# Reading a minibinder interface on Rpo5

An arginine projects from a strand of Rpo5, a DNA-directed RNA polymerase subunit from Thermoplasma acidophilum. It offers a binder two kinds of chemistry: a charged tip for carboxylates to pair with, and a hydrocarbon stem for nonpolar groups to lie against. We follow a 92-residue minibinder that covers this arginine and the loops and helices around it. All the complexes are computer models, and the binding outcomes drawn from them are predictions rather than measurements.

Target sequence: MAKFNVLDHNLVPEHHIVPEEEEKNILKELNIEKEFLPKISPNDPAIKALEAVHGKIKEGTIIKIVRKSPTMGHSVYYRVVASEVFK

Starting binder sequence: GPSKADVVQEFKDLAAELLKYARDNGKSKKIIDNAQRKFDAFISELAKADYVVEIIDGEPVLIYKSGKIVPLEDVFHEMDKIIFDNLFGVNQ

Co-folded model of the target and the binder:
């Protein structure tokens, strides 16, 4: 169960699963359609780390990424879990 | 806004702090050396590439000589993959 933690380690950005009920408000505030969000692969190691803690993450899930860095400042970024197999 | 030099230096500093953390938390020399090699390769390519950093709509972006525009967050995302795959992920 508690095998490892993607974690609240301050050298790594926070990754949060956005609850479905919050998605509409986030997309409205960003003024963007979900399909135009930046993507994150279901096979991304950050997704695998989240799945170890939270269970399976479905395609279409929005991930909130919070980073504090000298060059980015305080950054809140959203990615949608999507396979990028088609080009 | 940040310069290319600022961006490259931040990735260097971040890599150094992550490797120190990994050493202090008992990761094997093999894991640390492999992670260091991947960080060095990533940072070397970032330092070598021909781009400037600009702020567009409040976001830092890399504008390459080719005209390609890459958000700095996407560059951090690539670093995140290295971090999770090698130091803090499921397979560690």
């Amino acid at each position: 169960m508690a095998k490892f933690n993607v974690l609240d380690h301050n050298l790594v950005p926070e990754h949060h699963i956005v609850p479905e009920e919050e998605e509409k408000n986030i997309l409205k505030e960003l003024n963007i359609e979900k399909e135009f969000l930046p993507k994150i692969s279901p096979n991304d190691p950050a997704i695998k780390a989240l799945e170890a803690v939270h269970g399976k993450i479905k395609e279409g899930t929005i991930i909130k990424i919070v980073r504090k860095s000298p060059t980015m400042g305080h950054s809140v970024y959203y990615r949608v879990v999507a396979s990028e197999v088609f080009k | 806004g940040p310069s290319k030099a600022d961006v490259v230096q931040e990735f260097k500093d971040l890599a150094a702090e992550l490797l120190k953390y990994a050493r202090d938390n008992g990761k094997s020399k093999k894991i640390i050396d492999n992670a260091q090699r991947k960080f060095d390769a990533f940072i070397s390519e970032l330092a070598k590439a021909d781009y400037v950093v600009e702020i567009i709509d409040g976001e830092p972006v890399l504008i390459y000589k080719s005209g390609k525009i890459v958000p700095l967050e996407d560059v951090f995302h690539e670093m995140d993959k290295i971090i999770f795959d090698n130091l803090f992920g499921v397979n560690q």

The arginine is target Arg67, and Glu73, Phe76 and Asp80 meet it from the binder's third helix. That helix continues toward target Pro45 and Ala46, while the binder's first helix runs from target Thr71 to Leu11.

Each variant is made from the best design so far, the incumbent, and compared with it. Substitutions are always in the binder, and they are carried forward only when the variant becomes the new incumbent.

## The third helix and the amino terminus

The predicted effect of histidine 77 to lysine with phenylalanine 84 to isoleucine is strongly negative. In the incumbent, His77 lies against target Ile40 and Arg79 and hydrogen bonds to Asp44, while binder Phe84 covers a largely nonpolar patch of target Val12, His15, Pro45, Ala46 and Ala49. The variant cannot be placed reliably on the target. Two rings give way to differently shaped side chains at once, so either change could be responsible.

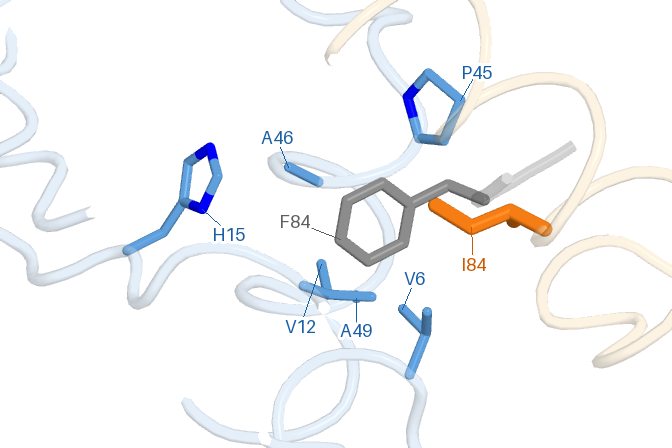
Phenylalanine 84 to isoleucine near target Val12, His15, Pro45 and Ala46, with the old side chain gray, the new one orange and target residues blue. Throughout, dashed lines are the polar contacts of just the one model drawn; the description keeps to bonds found in a majority of the models.

When proline 2 to asparagine is introduced into the incumbent, predicted binding holds steady. Pro2, in the opening loop, rests on target Thr71, whereas the asparagine finds no lasting partner. Binder Val7 also leaves Thr71, Pro60 leaves target Met72, and Leu18 shifts from target Leu11 to His9 and Val12. The gains may offset the losses, and the starting design stays.

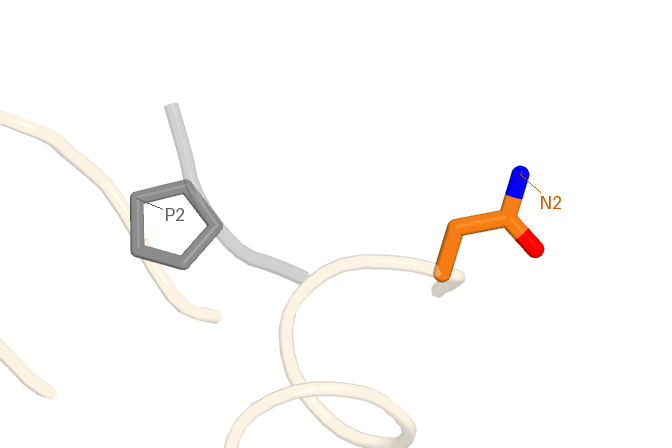
Proline 2 to asparagine, with the old binder laid onto the new pose and no target residue near enough to draw.

With glutamate 17 to leucine and phenylalanine 84 to valine, modelled engagement is greatly reduced relative to the incumbent. Glu17, on the first helix, normally touches target Leu11, but this variant yields no dependable complex. Valine is short and branches at its beta carbon, so it may both reach the target's Pro45 patch poorly and suit a helix badly. A cost at position 17 cannot be excluded.

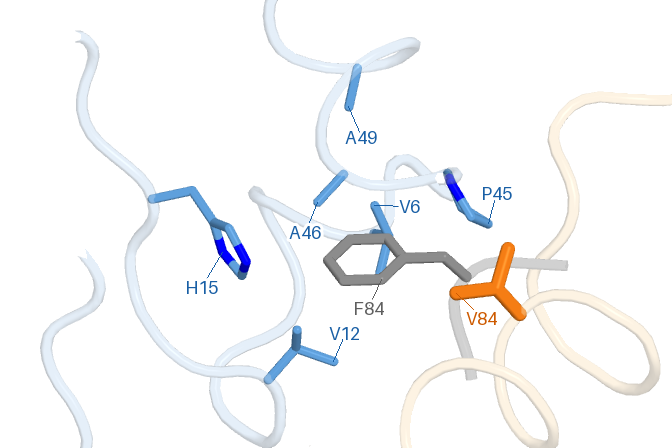
Phenylalanine 84 to valine among target Val12, His15, Pro45, Ala46 and Ala49.

If the binder takes on glutamate 59 to alanine and aspartate 74 to tyrosine, its engagement is expected to be severely impaired. Glu59, on the second strand, only grazes target Met72, whereas Asp74, on the third helix, forms a salt bridge with target Arg79. No convincing bound arrangement emerges. Tyrosine cannot supply the negative charge, which makes the lost bridge the likelier cause, although the substitutions are not tested apart.

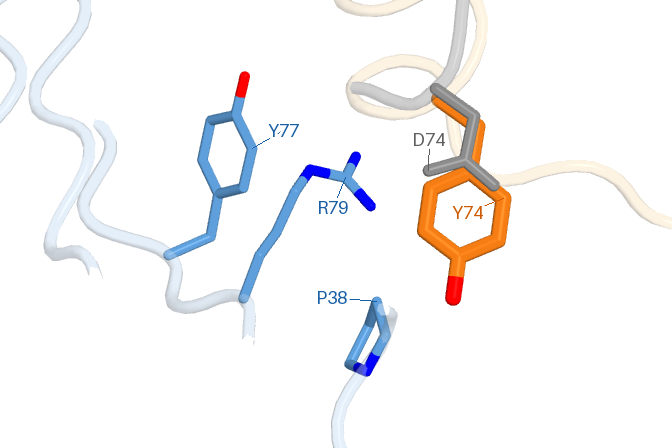
Aspartate 74 to tyrosine beside target Pro38, Tyr77 and Arg79.

## Along the target's strands

Proline 71 to tyrosine seems inconsequential for predicted binding. Binder Pro71, on the third strand, only brushes target Tyr77, and the larger tyrosine establishes no steady contact. Elsewhere the first helix picks up target Phe4, and binder Leu72 loses target Thr71. A ring apparently adds little where it has nothing to rest on, and it is not kept.

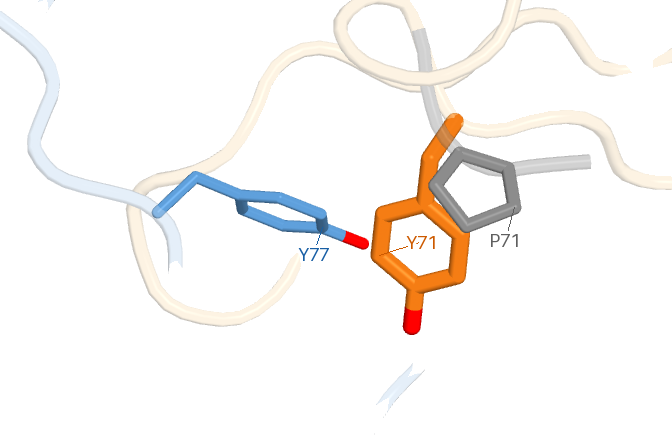
Proline 71 to tyrosine next to target Tyr77.

The variant combining glutamate 73 to aspartate with glycine 89 to alanine underperforms the incumbent in the predictions. Glu73 pairs with target Arg67 and lies against Tyr77. The shorter aspartate keeps both, adding a salt bridge to target Arg79 and contact with Met72. In the binder's closing loop, Ala89 reaches target Phe4, where glycine has no partner. These gains do not explain the decline. Aspartate's weaker helix preference, the loss of glycine's flexibility, or the departure of binder Val7 and Leu72 from target Thr71 might contribute.

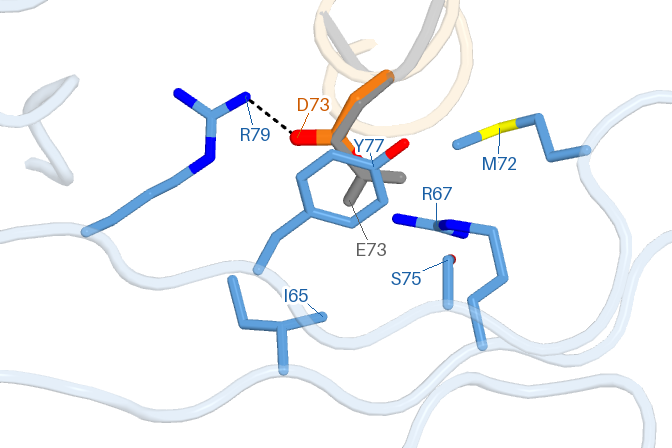
Glutamate 73 to aspartate with target Arg67, Met72, Tyr77 and Arg79.

## The nonpolar surface around target Leu11 and Pro45

The computed effect of leucine 18 to tyrosine on binding is negative. Leu18, on the first helix, rests against target Leu11. Tyrosine touches both Leu11 and Val12 and hydrogen bonds to their backbone, but binder Phe84 loses target His15 and binder Asp85 loses target Pro45. One reading is that the bulky ring wins local contacts while disturbing the seating of the third helix.

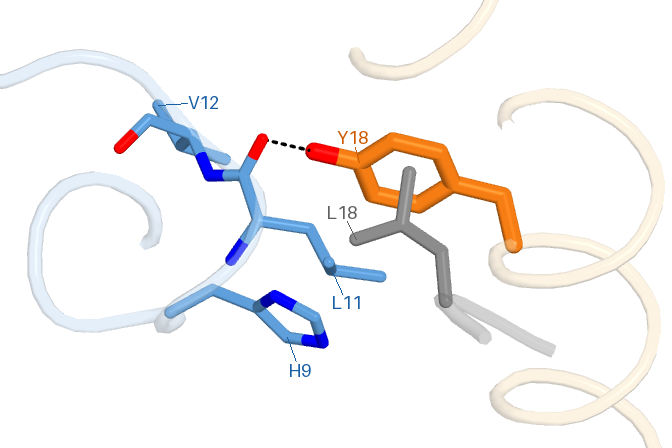
Leucine 18 to tyrosine beside target His9, Leu11 and Val12.

When phenylalanine 84 to leucine is introduced, predicted binding improves, and this variant becomes the incumbent. Leucine keeps target Pro45 and Ala46 while giving up the ring's contacts with Val12, His15 and Ala49, so a broader footprint is not automatically better. Leucine is nonpolar and well suited to helices, and it may settle more easily here. The contrast with isoleucine and valine suggests that branching matters, though both came with a second substitution.

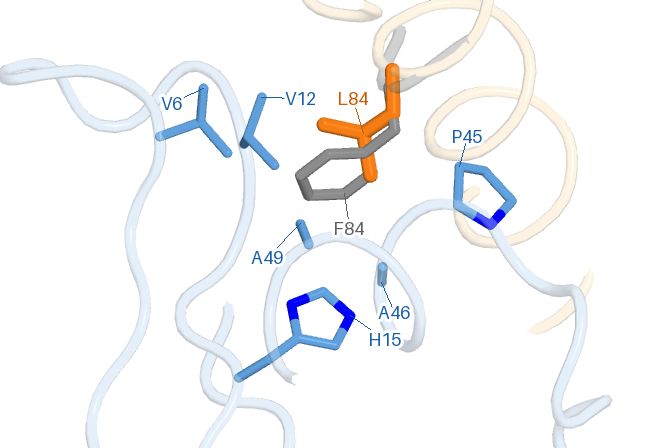
Phenylalanine 84 to leucine with target Val12, His15, Pro45, Ala46 and Ala49.

## The target's Thr71 loop and neighbouring arginines

With proline 2 to asparagine, now on the Leu84 background, predicted engagement is sharply reduced relative to the incumbent. Asn2 retains proline's contact with target Thr71 and adds a hydrogen bond to its backbone. Farther away, binder Tyr21 bonds to the backbone of target Phe4 and Asn5, and binder Leu18 loses target Leu11. The contacts do not readily account for so large a drop. Since the same substitution is neutral in the starting design, a result on one background need not transfer to another.

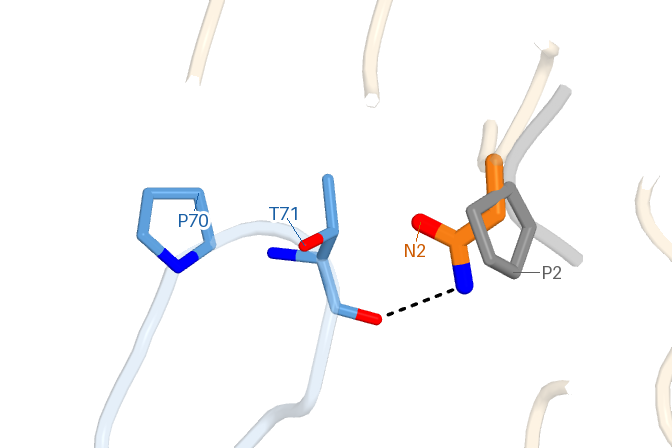
Proline 2 to asparagine beside target Pro70 and Thr71.

If the binder takes on alanine 5 to lysine and phenylalanine 76 to glutamine, its engagement is predicted to suffer badly. Ala5, on the first helix, has no regular target partner, but Phe76 lies against target Arg67 and Met72. The variant has no trustworthy placement. Polar glutamine is probably a poor replacement for a ring that covers arginine and methionine side chains, although the lysine may share the blame.

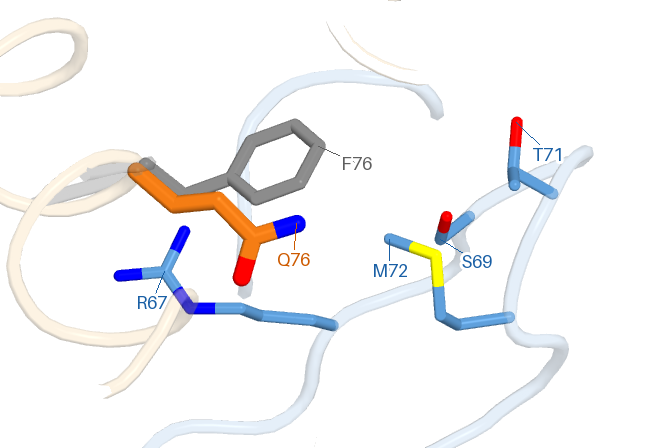
Phenylalanine 76 to glutamine among target Arg67, Ser69, Thr71 and Met72.

Glutamate 10 to tyrosine appears highly unfavorable to modelled binding. From the first helix, Glu10 fits against target Ser69, Pro70 and Thr71, hydrogen bonding to the serine, the threonine and the threonine's backbone. With tyrosine, the model settles on no reliable complex. This substitution comes alone, so the attribution is clear. The likely reason is that a forked carboxylate can accept hydrogen bonds from several directions, which a hydroxyl on a bulky ring cannot reproduce.

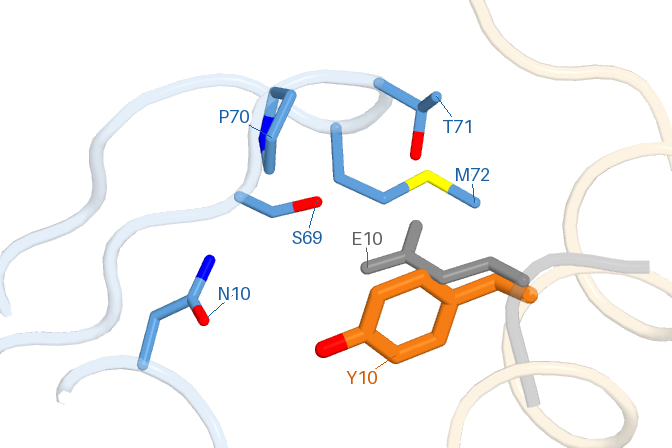
Glutamate 10 to tyrosine at target Ser69, Pro70 and Thr71.

The pairing of glutamate 59 to tryptophan with aspartate 74 to phenylalanine falls far below the incumbent in predicted binding. Glu59 here just skims target Tyr77, while Asp74 still bridges to target Arg79. The variant's position on the target is uncertain. Both variants that put a ring at position 74 fare very poorly, despite quite different residues at 59, which strengthens the inference that the salt bridge matters.

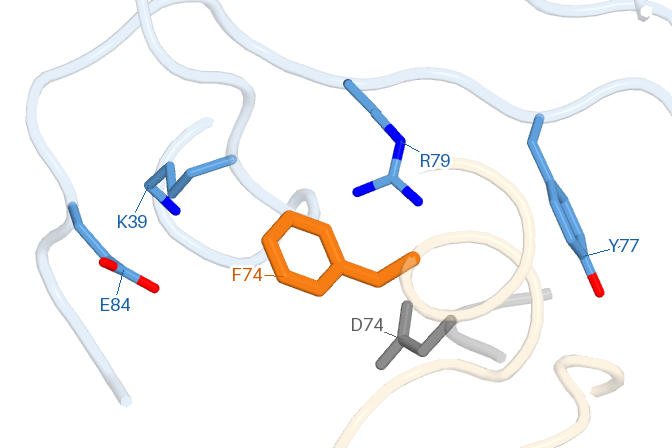
Aspartate 74 to phenylalanine near target Lys39, Tyr77 and Arg79.

## The first helix and the second strand

The predicted effect of leucine 18 to alanine is positive, and Ala18 joins Leu84 in the incumbent. Alanine still touches target Leu11, using only a methyl group. The position now shows a trend in size, with tyrosine worse than leucine and alanine better. A small, helix-favoring residue plausibly lets the first helix lie against this target loop without crowding.

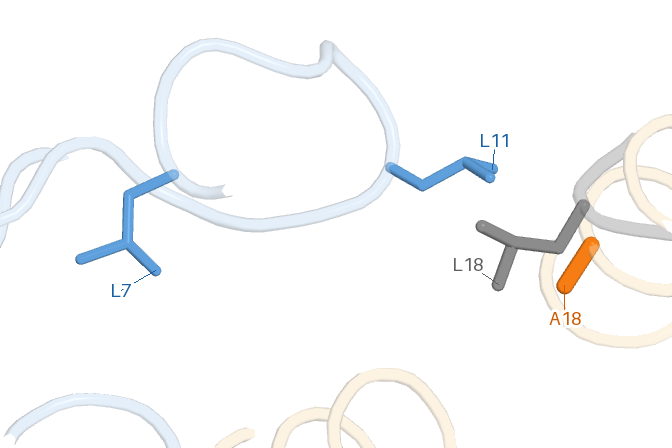
Leucine 18 to alanine with target Leu7 and Leu11.

With leucine 14 to isoleucine and asparagine 91 to aspartate, computed engagement is comparable to the incumbent's. On the first helix, Leu14 sits against target Leu11, which isoleucine scarcely reaches. Neither residue at position 91, in the closing loop, holds a target contact. Binder Phe76 gains target Ser69 as binder His77 loses target Ile40. These small changes may balance, and neither substitution is kept.

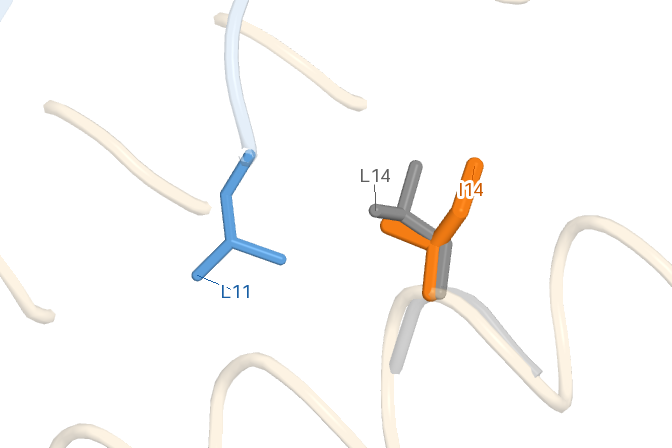
Leucine 14 to isoleucine next to target Leu11.

If the binder takes on proline 60 to tyrosine, its engagement is expected to be preserved. Either side chain reaches from the second strand to target Met72, whose flexible side chain can accommodate different nonpolar shapes. Binder Glu78 gains a salt bridge to target Lys87, but binder Val7, Glu10 and Leu72 lose their packing against target Thr71. The exchange brings no evident advantage, and Pro60 stays.

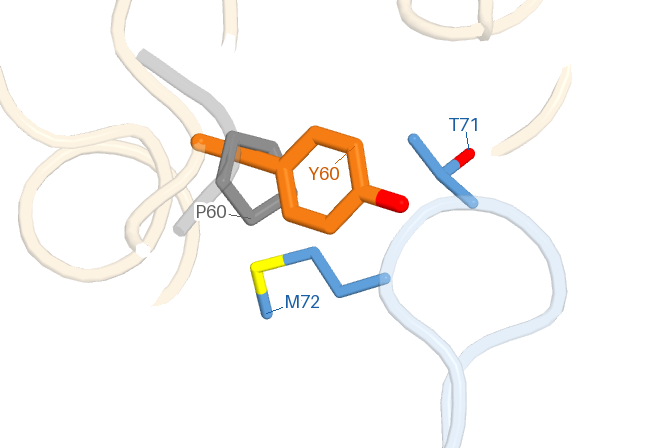
Proline 60 to tyrosine beside target Thr71 and Met72.

Glutamate 59 to isoleucine seems to make little difference to predicted binding. Isoleucine turns a glancing contact with target Tyr77 into fuller packing, as suits a nonpolar group beside a ring, yet the incumbent stands. Because the glutamate is dispensable here, suspicion for the earlier paired losses falls more heavily on position 74.

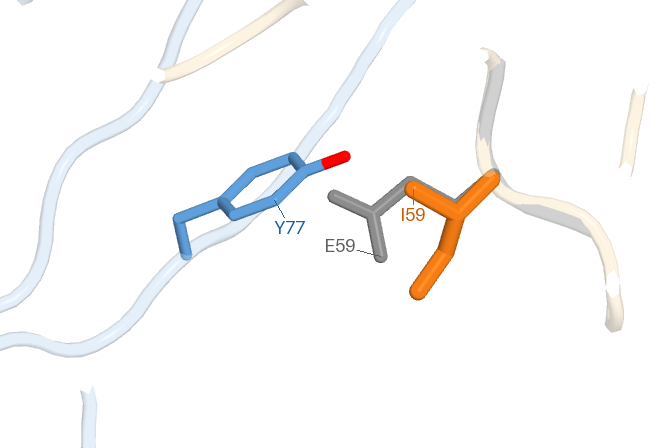
Glutamate 59 to isoleucine next to target Tyr77.

## The binder's carboxyl end and the surface at target Met72

The variant carrying isoleucine 55 to threonine and aspartate 85 to glutamate slightly outperforms the incumbent in the predictions, and both substitutions are carried forward. Position 55, on the first strand, has no steady target contact before or after. Glu85, like aspartate, rests on target Pro45, while binder Asn91 now touches Pro45 and hydrogen bonds to the backbone of target Asn43. Glutamate's greater helix preference may steady the end of the third helix, but the small gain belongs to the pair.

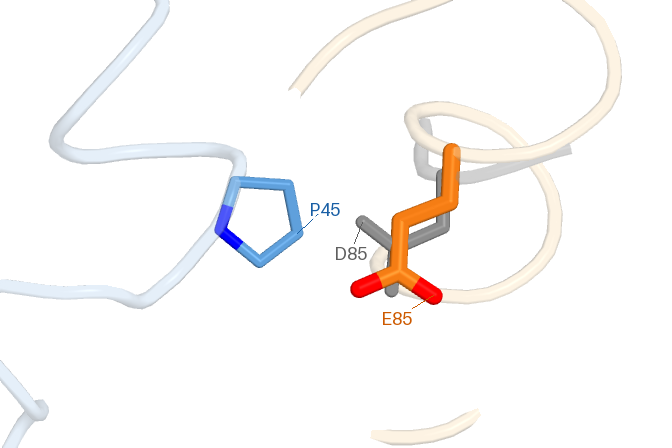
Aspartate 85 to glutamate beside target Pro45.

The modelled effect of phenylalanine 76 to tryptophan with asparagine 91 to tyrosine is strongly negative. Trp76 retains target Arg67 and Met72. Tyr91 keeps the backbone bond to target Asn43 and spreads over Asn43, Asp44 and Pro45. These local contacts leave the drop unexplained. Binder Glu10 does lose packing against target Ser69, and binder Leu72 leaves target Thr71, so added bulk may shift the fit at that loop.

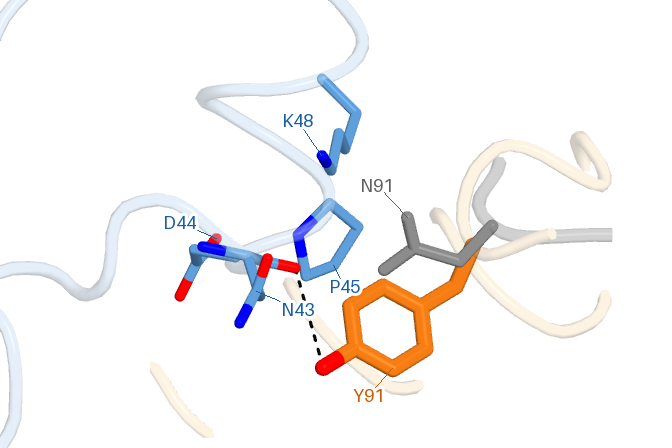
Asparagine 91 to tyrosine with target Asn43, Asp44, Pro45 and Lys48.

When proline 60 to valine and leucine 87 to valine are introduced together, predicted binding improves, and the variant becomes the incumbent. Val60 keeps the contact with target Met72, while position 87, on the third helix, has no lasting partner in either form. Binder Phe88 gains target Leu11, as binder Leu72 and Asn91 lose target Thr71 and Pro45, respectively. Valine generally suits a strand better than proline does, and a smaller residue at 87 might let Phe88 reposition, but the contributions cannot be separated.

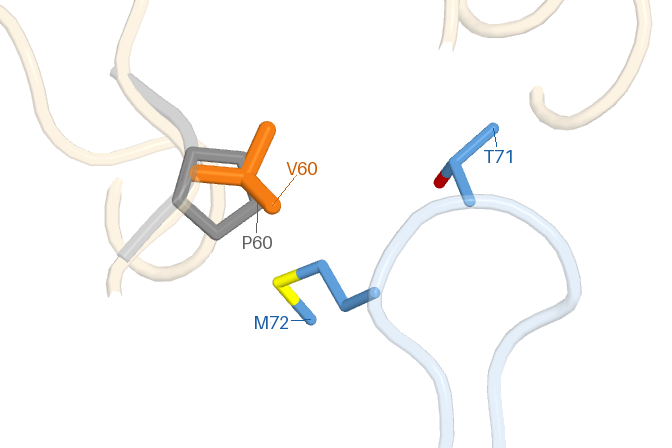
Proline 60 to valine beside target Thr71 and Met72.

## The whole interface

This incumbent is the best design overall, with a confidently modelled interface and far better predicted binding than the start. It carries leucine 18 to alanine, isoleucine 55 to threonine, proline 60 to valine, phenylalanine 84 to leucine, aspartate 85 to glutamate and leucine 87 to valine.

Final binder sequence: GPSKADVVQEFKDLAAEALKYARDNGKSKKIIDNAQRKFDAFISELAKADYVVETIDGEVVLIYKSGKIVPLEDVFHEMDKIILENVFGVNQ

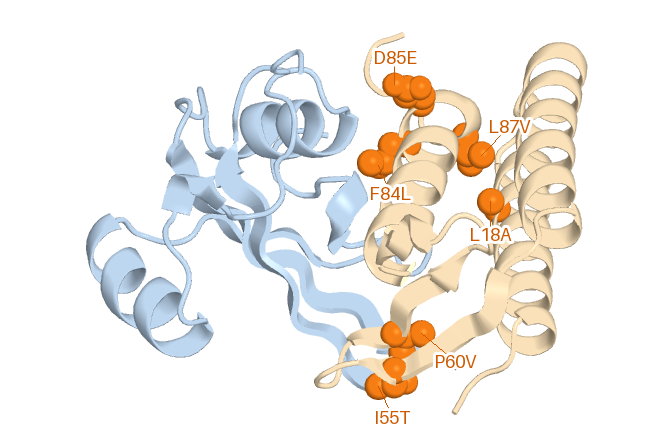
The whole final complex, with the target pale blue, the binder pale orange and side chains that differ from the start as orange spheres.

The predictions favor a binder that keeps its polar anchors. A carboxylate at position 10 meets the target's Ser69 to Thr71 loop, acids at 73 and 80 pair with target Arg67, and an acid at 74 pairs with target Arg79, beside binder His77 and its bond to target Asp44. The evidence is most direct for Glu10. Positions 73, 74 and 77 change only in paired substitutions, and the case for Asp80 rests on contacts alone.

Around these anchors, the predictions favor nonpolar side chains sized to their sites: alanine at 18 against target Leu11, leucine at 84 over target Leu7, Val12, Pro45 and Ala46, and phenylalanine at 76 against target Arg67 and Met72. Positions 59, 60 and 71 tolerate some change. The predictions argue against tyrosine at 10 or 18 and, with Leu84 present, asparagine at 2. Less certainly, they discourage rings at 74, glutamine or tryptophan at 76, and beta-branched residues at 84. On this target, they favor preserved charge pairing and a comfortable fit over bulk added to make more contacts.